Designing a minibinder for the HTH domain of Vfr

The binder covers a surface where helices, strands and loops of the target meet, mixing nonpolar side chains with charged groups and exposed backbone. The target is the crp-type helix-turn-helix (HTH) domain of Vfr, a cAMP-activated global transcriptional regulator from Pseudomonas aeruginosa.

Target sequence: LDVTGRVARTLLDLCQQPDAMTHPDGMQIKITRQEIGRIVGCSREMVGRVLKSLEEQGLVHVKGKTMVVFGTR

Starting binder, 90 residues: MSFKKLLKKFKKTFRRVKRLIRRLARRPELASESTLVLLEMLFFRMRFVLRKARKGGDEKEVMKQMRKIMKMANKKIAEAEAEIKKKEQQ

Co-folded model of the target and the binder:
């Protein structure tokens, strides 16, 4: 599983956890890029590049450590 | 294009995404896990847009979202189908 897939899967898994917040546009999660990097086994900078790509594609919205994954609820 | 005509095309694309996800769930060797996960994220994004369309909100905004997401979806569908075809030939 490549880095893009590991990050995307991590975001979807986090949206299913009980501490994820409902959001009008989907599910809201709080996690840092560093924390994602530790989970997936890559640098914080690589996570940032993947998150930027996902946001450009309209799949997530990222603001600081808060992320909304659209349509997940 | 009219809202209803665009919505019909969007629903057709959404069904194609669902079929690809189901196919890859049955035969995961046909594409990378990254391809499957991104199709799943796309599915959720498209479902969100359909929910907005059903609520009857700002039609102009919903049409803008449908056009943008459908363009990206068609690209991802084509990429996934090409990957599947290549692996089926191996």
């Amino acid at each position: 599983l490549d880095v893009t897939g590991r990050v995307a899967r991590t975001l979807l898994d986090l949206c299913q956890q009980p501490d994820a917040m409902t959001h009008p546009d989907g599910m809201q999660i709080k996690i840092t890029r560093q924390e994602i990097g530790r989970i997936v086994g890559c640098s914080r900078e690589m996570v940032g590049r993947v998150l930027k790509s996902l946001e450009e594609q309209g799949l997530v919205h990222v603001k600081g450590k808060t992320m909304v994954v659209f349509g997940t609820r | 294009m009219s809202f209803k005509k665009l919505l019909k095309k969007f629903k057709k694309t959404f069904r194609r995404v669902k079929r690809l996800i189901r196919r890859l769930a049955r035969r995961p060797e046909l594409a990378s896990e990254s391809t499957l996960v991104l199709l799943e994220m796309l599915f959720f994004r498209m479902r969100f847009v359909l929910r907005k369309a059903r609520k009857g909100g700002d039609e102009k905004e919903v049409m803008k979202q449908m056009r943008k997401i459908m363009k990206m979806a068609n690209k991802k569908i084509a990429e996934a189908e090409a990957e599947i075809k290549k692996k089926e030939q191996q």

All structures here are predicted, and the binding outcomes are computed from them rather than measured. Each step changes the baseline, meaning the best design so far. Target residues are always marked as such; all others belong to the binder, whose second helix supplies most of the starting interface.

1. V37, on helix 2, rests against target A8 and R9, while R51, farther along, hydrogen-bonds to the backbone of target R73. Would V37Y/R51Q hurt the binder's predicted grip? Result: Yes, modelled binding weakens, and the baseline stays. Y37 meets target G5 and hydrogen-bonds to target R9, but the salt bridge from E40 to that arginine disappears, and Q51 finds no stable partner. The ring may disturb the charge pairing, though the loss at position 51 could matter as much.

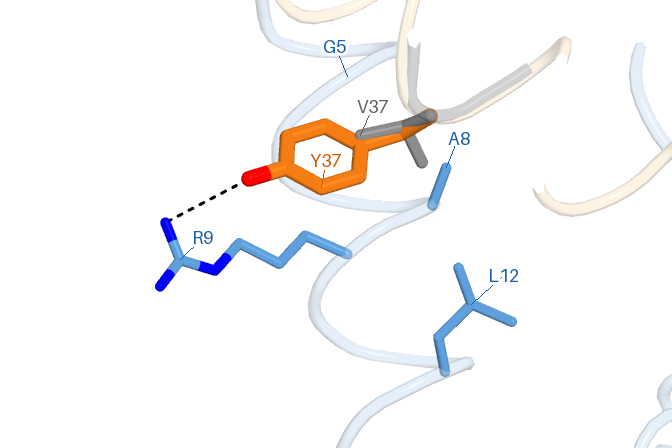
V37Y is shown with the old side chain gray, the new one orange, and target G5, A8, R9 and L12 blue. The close-ups each come from a single predicted structure, whose polar contacts are dashed; the text goes by what most predictions agree on, which may be fewer bonds.

2. V37 lies on target A8 and R9, F44 in helix 2 covers target L12, G71 and T72, and I69 in helix 3 grazes target Q57. Is V37I/F44Q/I69T an upgrade over the baseline? Result: No, it is a large predicted downgrade. I37 keeps valine's partners and adds target L1, but Q44 retains only target G71, and the E40 salt bridge goes. A polar amide may be a poor cover for target L12, although no change is tested alone.

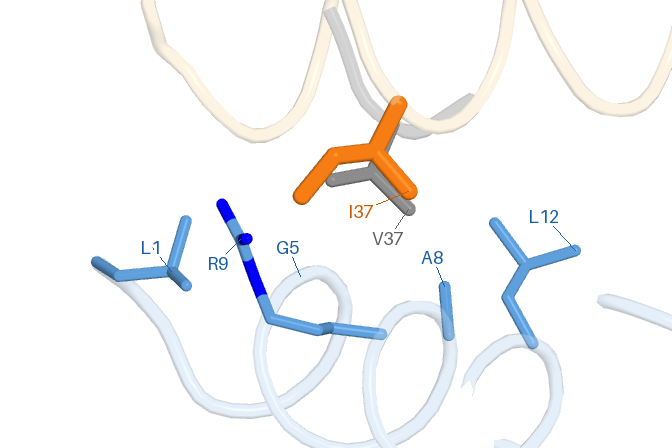
V37I is shown with target L1, G5, A8, R9 and L12.

3. On helix 2, F48 leans on target loop residue D25, and R51 bonds to the backbone of target R73. Rank F48N/R51N against the baseline: which is expected to bind more strongly? Result: The baseline is predicted to be stronger. N48 hydrogen-bonds to the backbone of target P24, and K52 pairs with target D25, but N51 disengages, L38 leaves target T4 and M41 leaves target A8. The new polar contacts apparently fail to repay these losses.

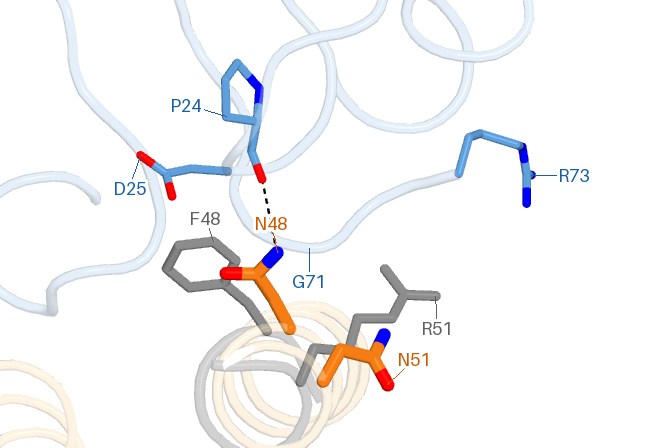
F48N/R51N is shown with target P24, D25, G71 and R73.

4. Along helix 2, S34 hydrogen-bonds to target D2, and V37 touches target A8 and R9. R45 bonds to the backbone of target G58 and lies across target L59 and F70. Does S34Y/V37W/R45M enhance modelled binding? Result: No, predicted binding falls sharply. The binder has no reliable placement, so contacts cannot explain the drop. Crowding by the rings and loss of arginine's hydrogen bonding are both plausible.

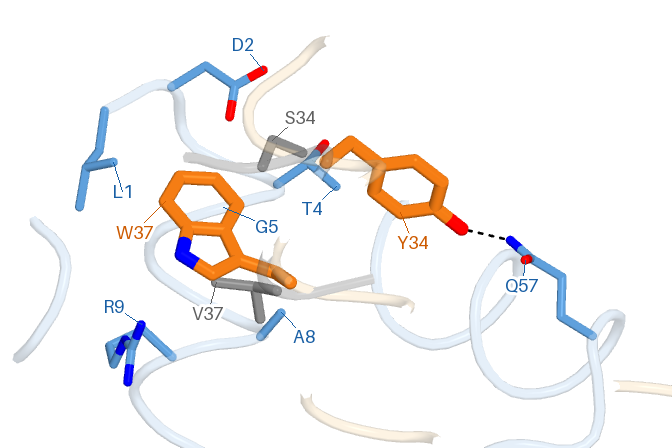
S34Y/V37W is shown with target L1, D2, T4, G5, A8, R9 and Q57.

5. V37 contacts target A8 and R9, R45 spans target G58, L59 and F70, and F48 meets target D25. Does V37W/R45M/F48N weaken or strengthen the predicted association? Result: It greatly weakens the computed association, and the pose is again uncertain. Sharing V37W/R45M with step 4 makes that pair suspect, without separating its members.

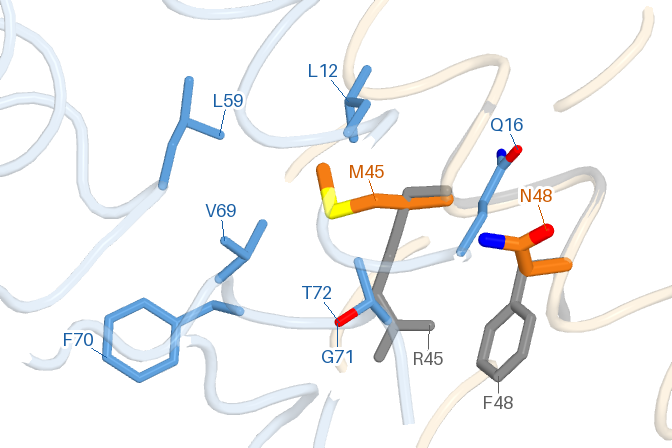
R45M/F48N is shown, with the old binder laid onto the new pose, near target L12, Q16, L59, V69, F70, G71 and T72.

6. V37 sits on target A8 and R9, L42 in helix 2 brushes target L59, and F44 covers target L12, G71 and T72. Would V37G/L42V/F44R hurt the modelled grip? Result: Yes, binding is expected to weaken. G37 only skims target A8 and L12, V42 stays marginal, and R44 rests on target T72 alone. Removing one nonpolar side chain and replacing another with a charge probably leaves the target's nonpolar surface less well buried.

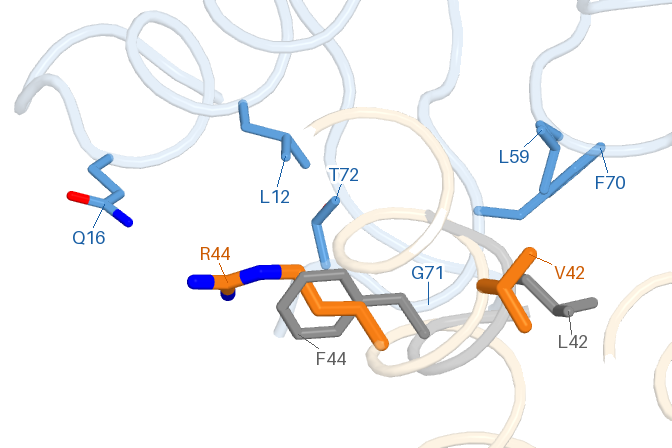
L42V/F44R is shown with target L12, Q16, L59, F70, G71 and T72.

7. S34 bonds to target D2, V37 touches target A8 and R9, and E40, a helical turn away, forms a salt bridge with target R9. Is S34Y/V37W/E40W an upgrade for predicted binding? Result: No, it is a large computed downgrade, with no trustworthy pose from which to read contacts. The aromatic side chains may be too bulky together, and tryptophan cannot supply glutamate's charge.

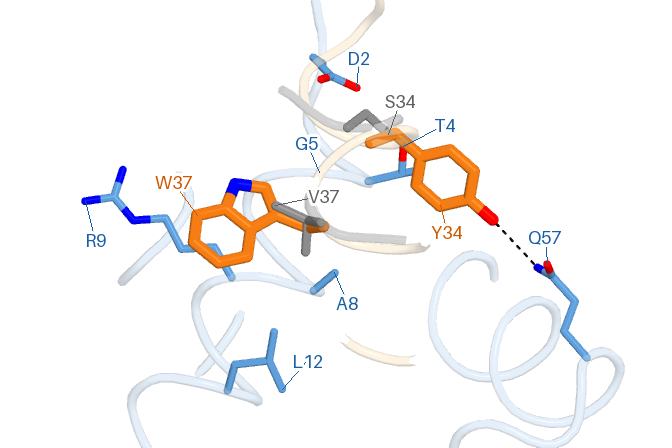
S34Y/V37W is shown with target D2, T4, G5, A8, R9, L12 and Q57.

8. F44 covers target L12, G71 and T72. On helix 3, K64 has no lasting target contact and M72 touches target Q57. Rank F44L/K64R/M72A against the baseline: which has the stronger predicted binding? Result: The variant is modelled as stronger and becomes the baseline. L44 touches target G71, and A72 still meets target Q57. L42 settles on target L59, F48 reaches target G71, and K52 forms a salt bridge with target D25, although R47 and K76 lose their hydrogen bonds to the target. Smaller nonpolar residues at 44 and 72 may let their neighbours seat better, but the credit belongs to the set.

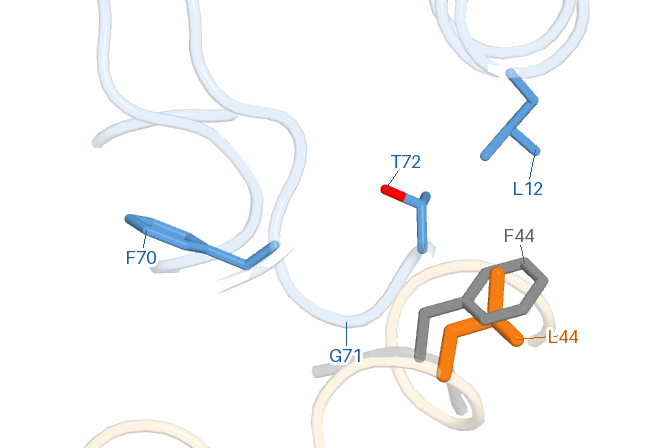
F44L is shown with target L12, F70, G71 and T72.

9. R45 bonds to the backbone of target G58 and lies against target F70, while R51 now only grazes target R73. Does R45N/R51Q enhance predicted binding? Result: No, computed binding is much reduced. N45 still touches target F70 and bonds to its backbone, but Q51 is unengaged, and both V37 and E40 lose target R9. The shorter residue at 45 may shift how the helix sits, though R51Q could contribute.

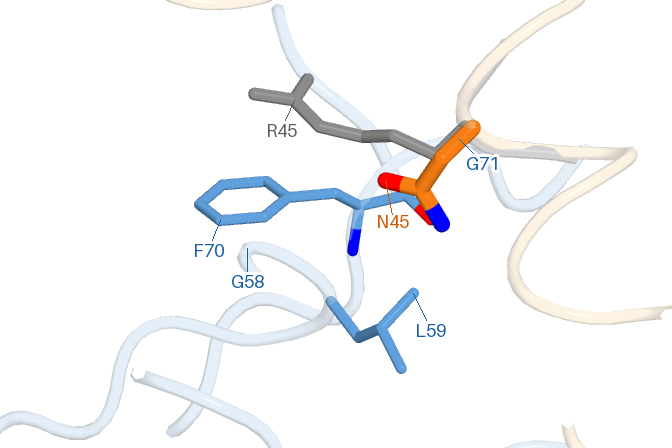
R45N is shown with target G58, L59, F70 and G71.

10. V49 on helix 2 and K76 on helix 3 have no persistent target partners, and K68 on helix 3 skims target E56 and G58. Does V49I/K68I/K76Q weaken or strengthen the modelled association? Result: It strengthens the predicted association, and all three changes carry forward. I68 lightly touches target G58, while I49 and Q76 remain unengaged. The contacts do not explain this gain.

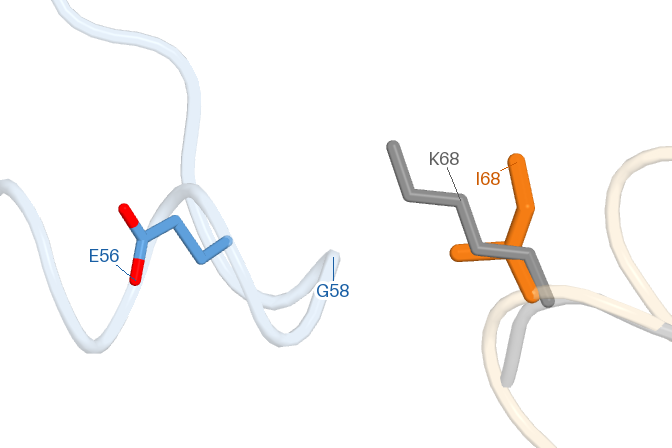
K68I is shown with target E56 and G58.

11. E33, early in helix 2, bonds through its backbone to target D2 and forms a salt bridge with target R9. V37 touches target A8 and R9, and L38 rests on target T4. Would E33Y/V37W/L38N hurt the predicted grip? Result: Yes, modelled binding weakens. Y33 spreads over target D2, G5 and R6 and bonds to target R9. W37 meets target G5, R9 and L12, and N38 bonds to target Q57. However, the E40 salt bridge, the S34 side-chain bond to target D2 and the M41 contact with target L12 all disappear. The rings seem to displace more useful interactions than they create.

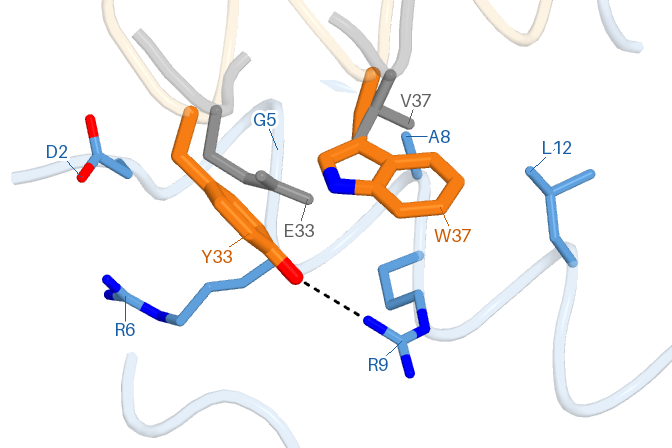
E33Y/V37W is shown with target D2, G5, R6, A8, R9 and L12.

12. E33 pairs with target R9 and bonds through its backbone to target D2, while L42 sits on target L59. Is E33N/L42Q an upgrade over the baseline? Result: No, it is a predicted sideways move, so the baseline stays. N33 keeps the backbone bond without the salt bridge, and Q42 only brushes target Q57 and L59. The lost interactions may be dispensable, or offset as V37 gains target G5 and R45 gains target G58.

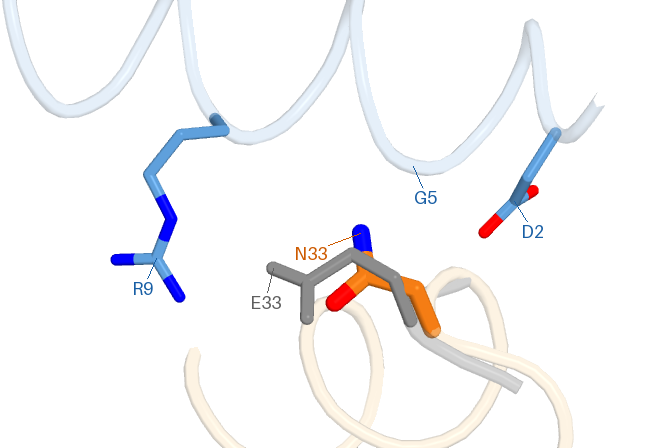
E33N is shown with target D2, G5 and R9.

13. V37 lies on target A8 and R9, L42 meets target L59, and I69 skims target Q57, G58 and L59. Rank V37D/L42M/I69W against the baseline: which is expected to bind more strongly? Result: The baseline is predicted to be far stronger. The variant has no dependable pose, so any explanation is tentative. Burying aspartate against target A8 could be costly despite the nearby arginine, and tryptophan could crowd the edge of the interface.

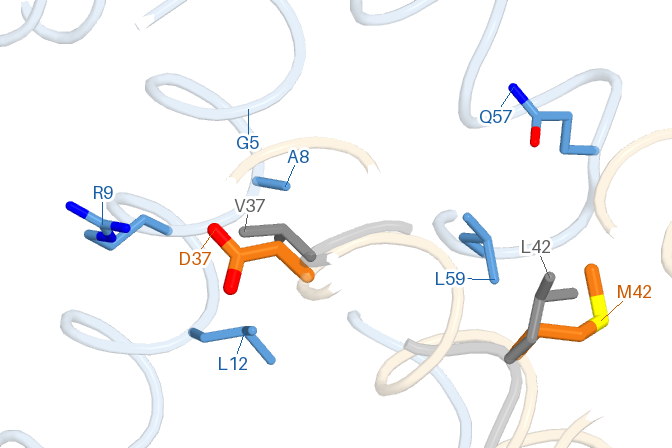
V37D/L42M is shown with target G5, A8, R9, L12, Q57 and L59.

14. S34 hydrogen-bonds to target D2 and the backbone of target G5, and touches target T4. L44 grazes target L12, G71 and T72, and R45 lies on target F70. Does S34H/L44S/R45Y enhance modelled binding? Result: No, predicted binding drops steeply, and the placement is too uncertain to assign contacts. Histidine may not fit serine's small polar niche, while the other changes remove nonpolar bulk at 44 and a flexible, charged side chain at 45.

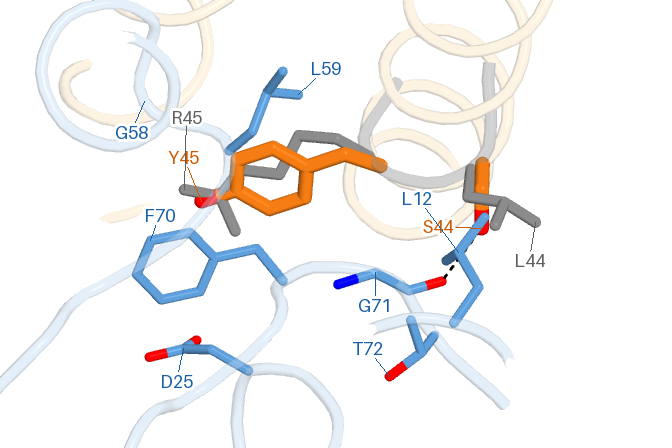
L44S/R45Y is shown with target L12, D25, G58, L59, F70, G71 and T72.

15. E33 has its backbone bond to target D2 and its salt bridge with target R9, while L36, also on helix 2, makes no regular target contact. Does E33L/L36F weaken or strengthen the predicted association? Result: It strengthens the computed association, and both changes join the baseline. L33 keeps the backbone bond and lies against target G5 and R6, while F36 just reaches target R9. Glycine leaves the target helix surface open, and covering it with leucine may be worth more than the salt bridge, though F36 could also help.

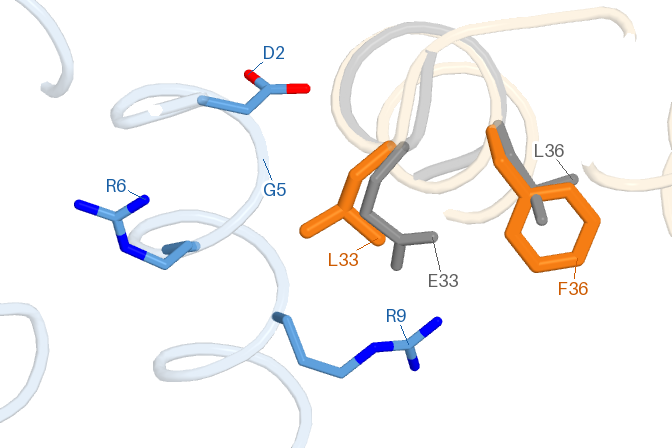
E33L/L36F is shown with target D2, G5, R6 and R9.

16. L33 covers target G5 and R6 and bonds through its backbone to target D2, while L42 rests on target L59. Would L33N/L42Q hurt the modelled grip? Result: Yes, binding is predicted to weaken. N33 hydrogen-bonds to target D2 but gives up leucine's packing, and Q42 makes only glancing contact. S34 loses its side-chain bonds to target D2 and G5. The same substitutes were neutral in step 12, where asparagine replaced glutamate, which suggests that leucine at 33 contributes something worth keeping.

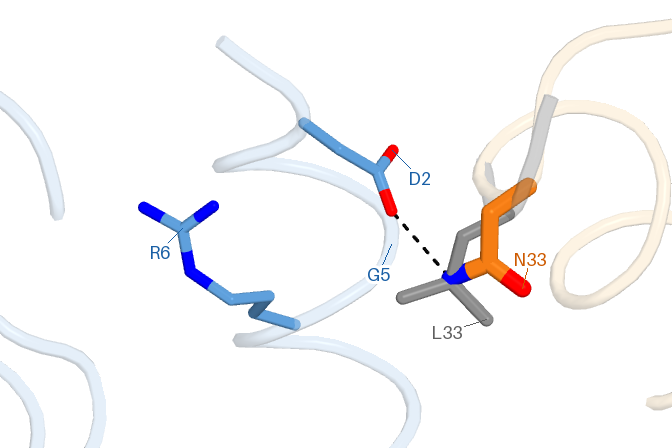
L33N is shown with target D2, G5 and R6.

The best design overall is the baseline from step 15. It carries E33L/L36F/F44L/V49I/K64R/K68I/M72A/K76Q, has a confidently modelled interface, and is predicted to bind far better than the starting design.

Final sequence: MSFKKLLKKFKKTFRRVKRLIRRLARRPELASLSTFVLLEMLFLRMRFILRKARKGGDEKEVMRQMRIIMKAANKQIAEAEAEIKKKEQQ

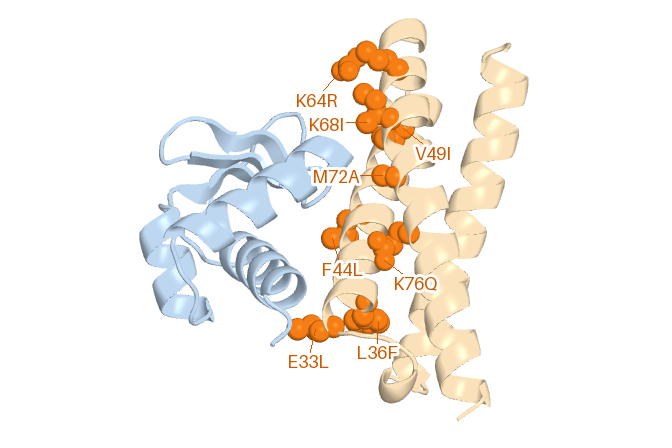
The whole final complex is shown with the target pale blue, the binder pale orange, and side chains that differ from the start as orange spheres.

The predictions favor a binder whose second helix fits closely against the target's first. That means leucine at 33 over target G5 and R6, a small hydrogen-bonding serine at 34 beside target D2, compact valine at 37 on target A8 and R9, and glutamate at 40 paired with target R9. Nonpolar L38, M41 and L42 together cover target T4, A8, L12 and L59.

Farther along, they favor leucine at 44, arginine at 45 against target F70, and F48, R51 and K52 engaging the loops around target D25, G71 and R73. Helix 3 adds nonpolar support, with I69 on target G58 and the small A72 on target Q57.

Because every step combines changes, advice on single positions remains an inference. The predictions disfavor designs with rings at 34, substitutes for V37 or R45, polar residues at 44, or short amides at 51. They also disfavor new contacts gained at the cost of the salt bridge between E40 and target R9.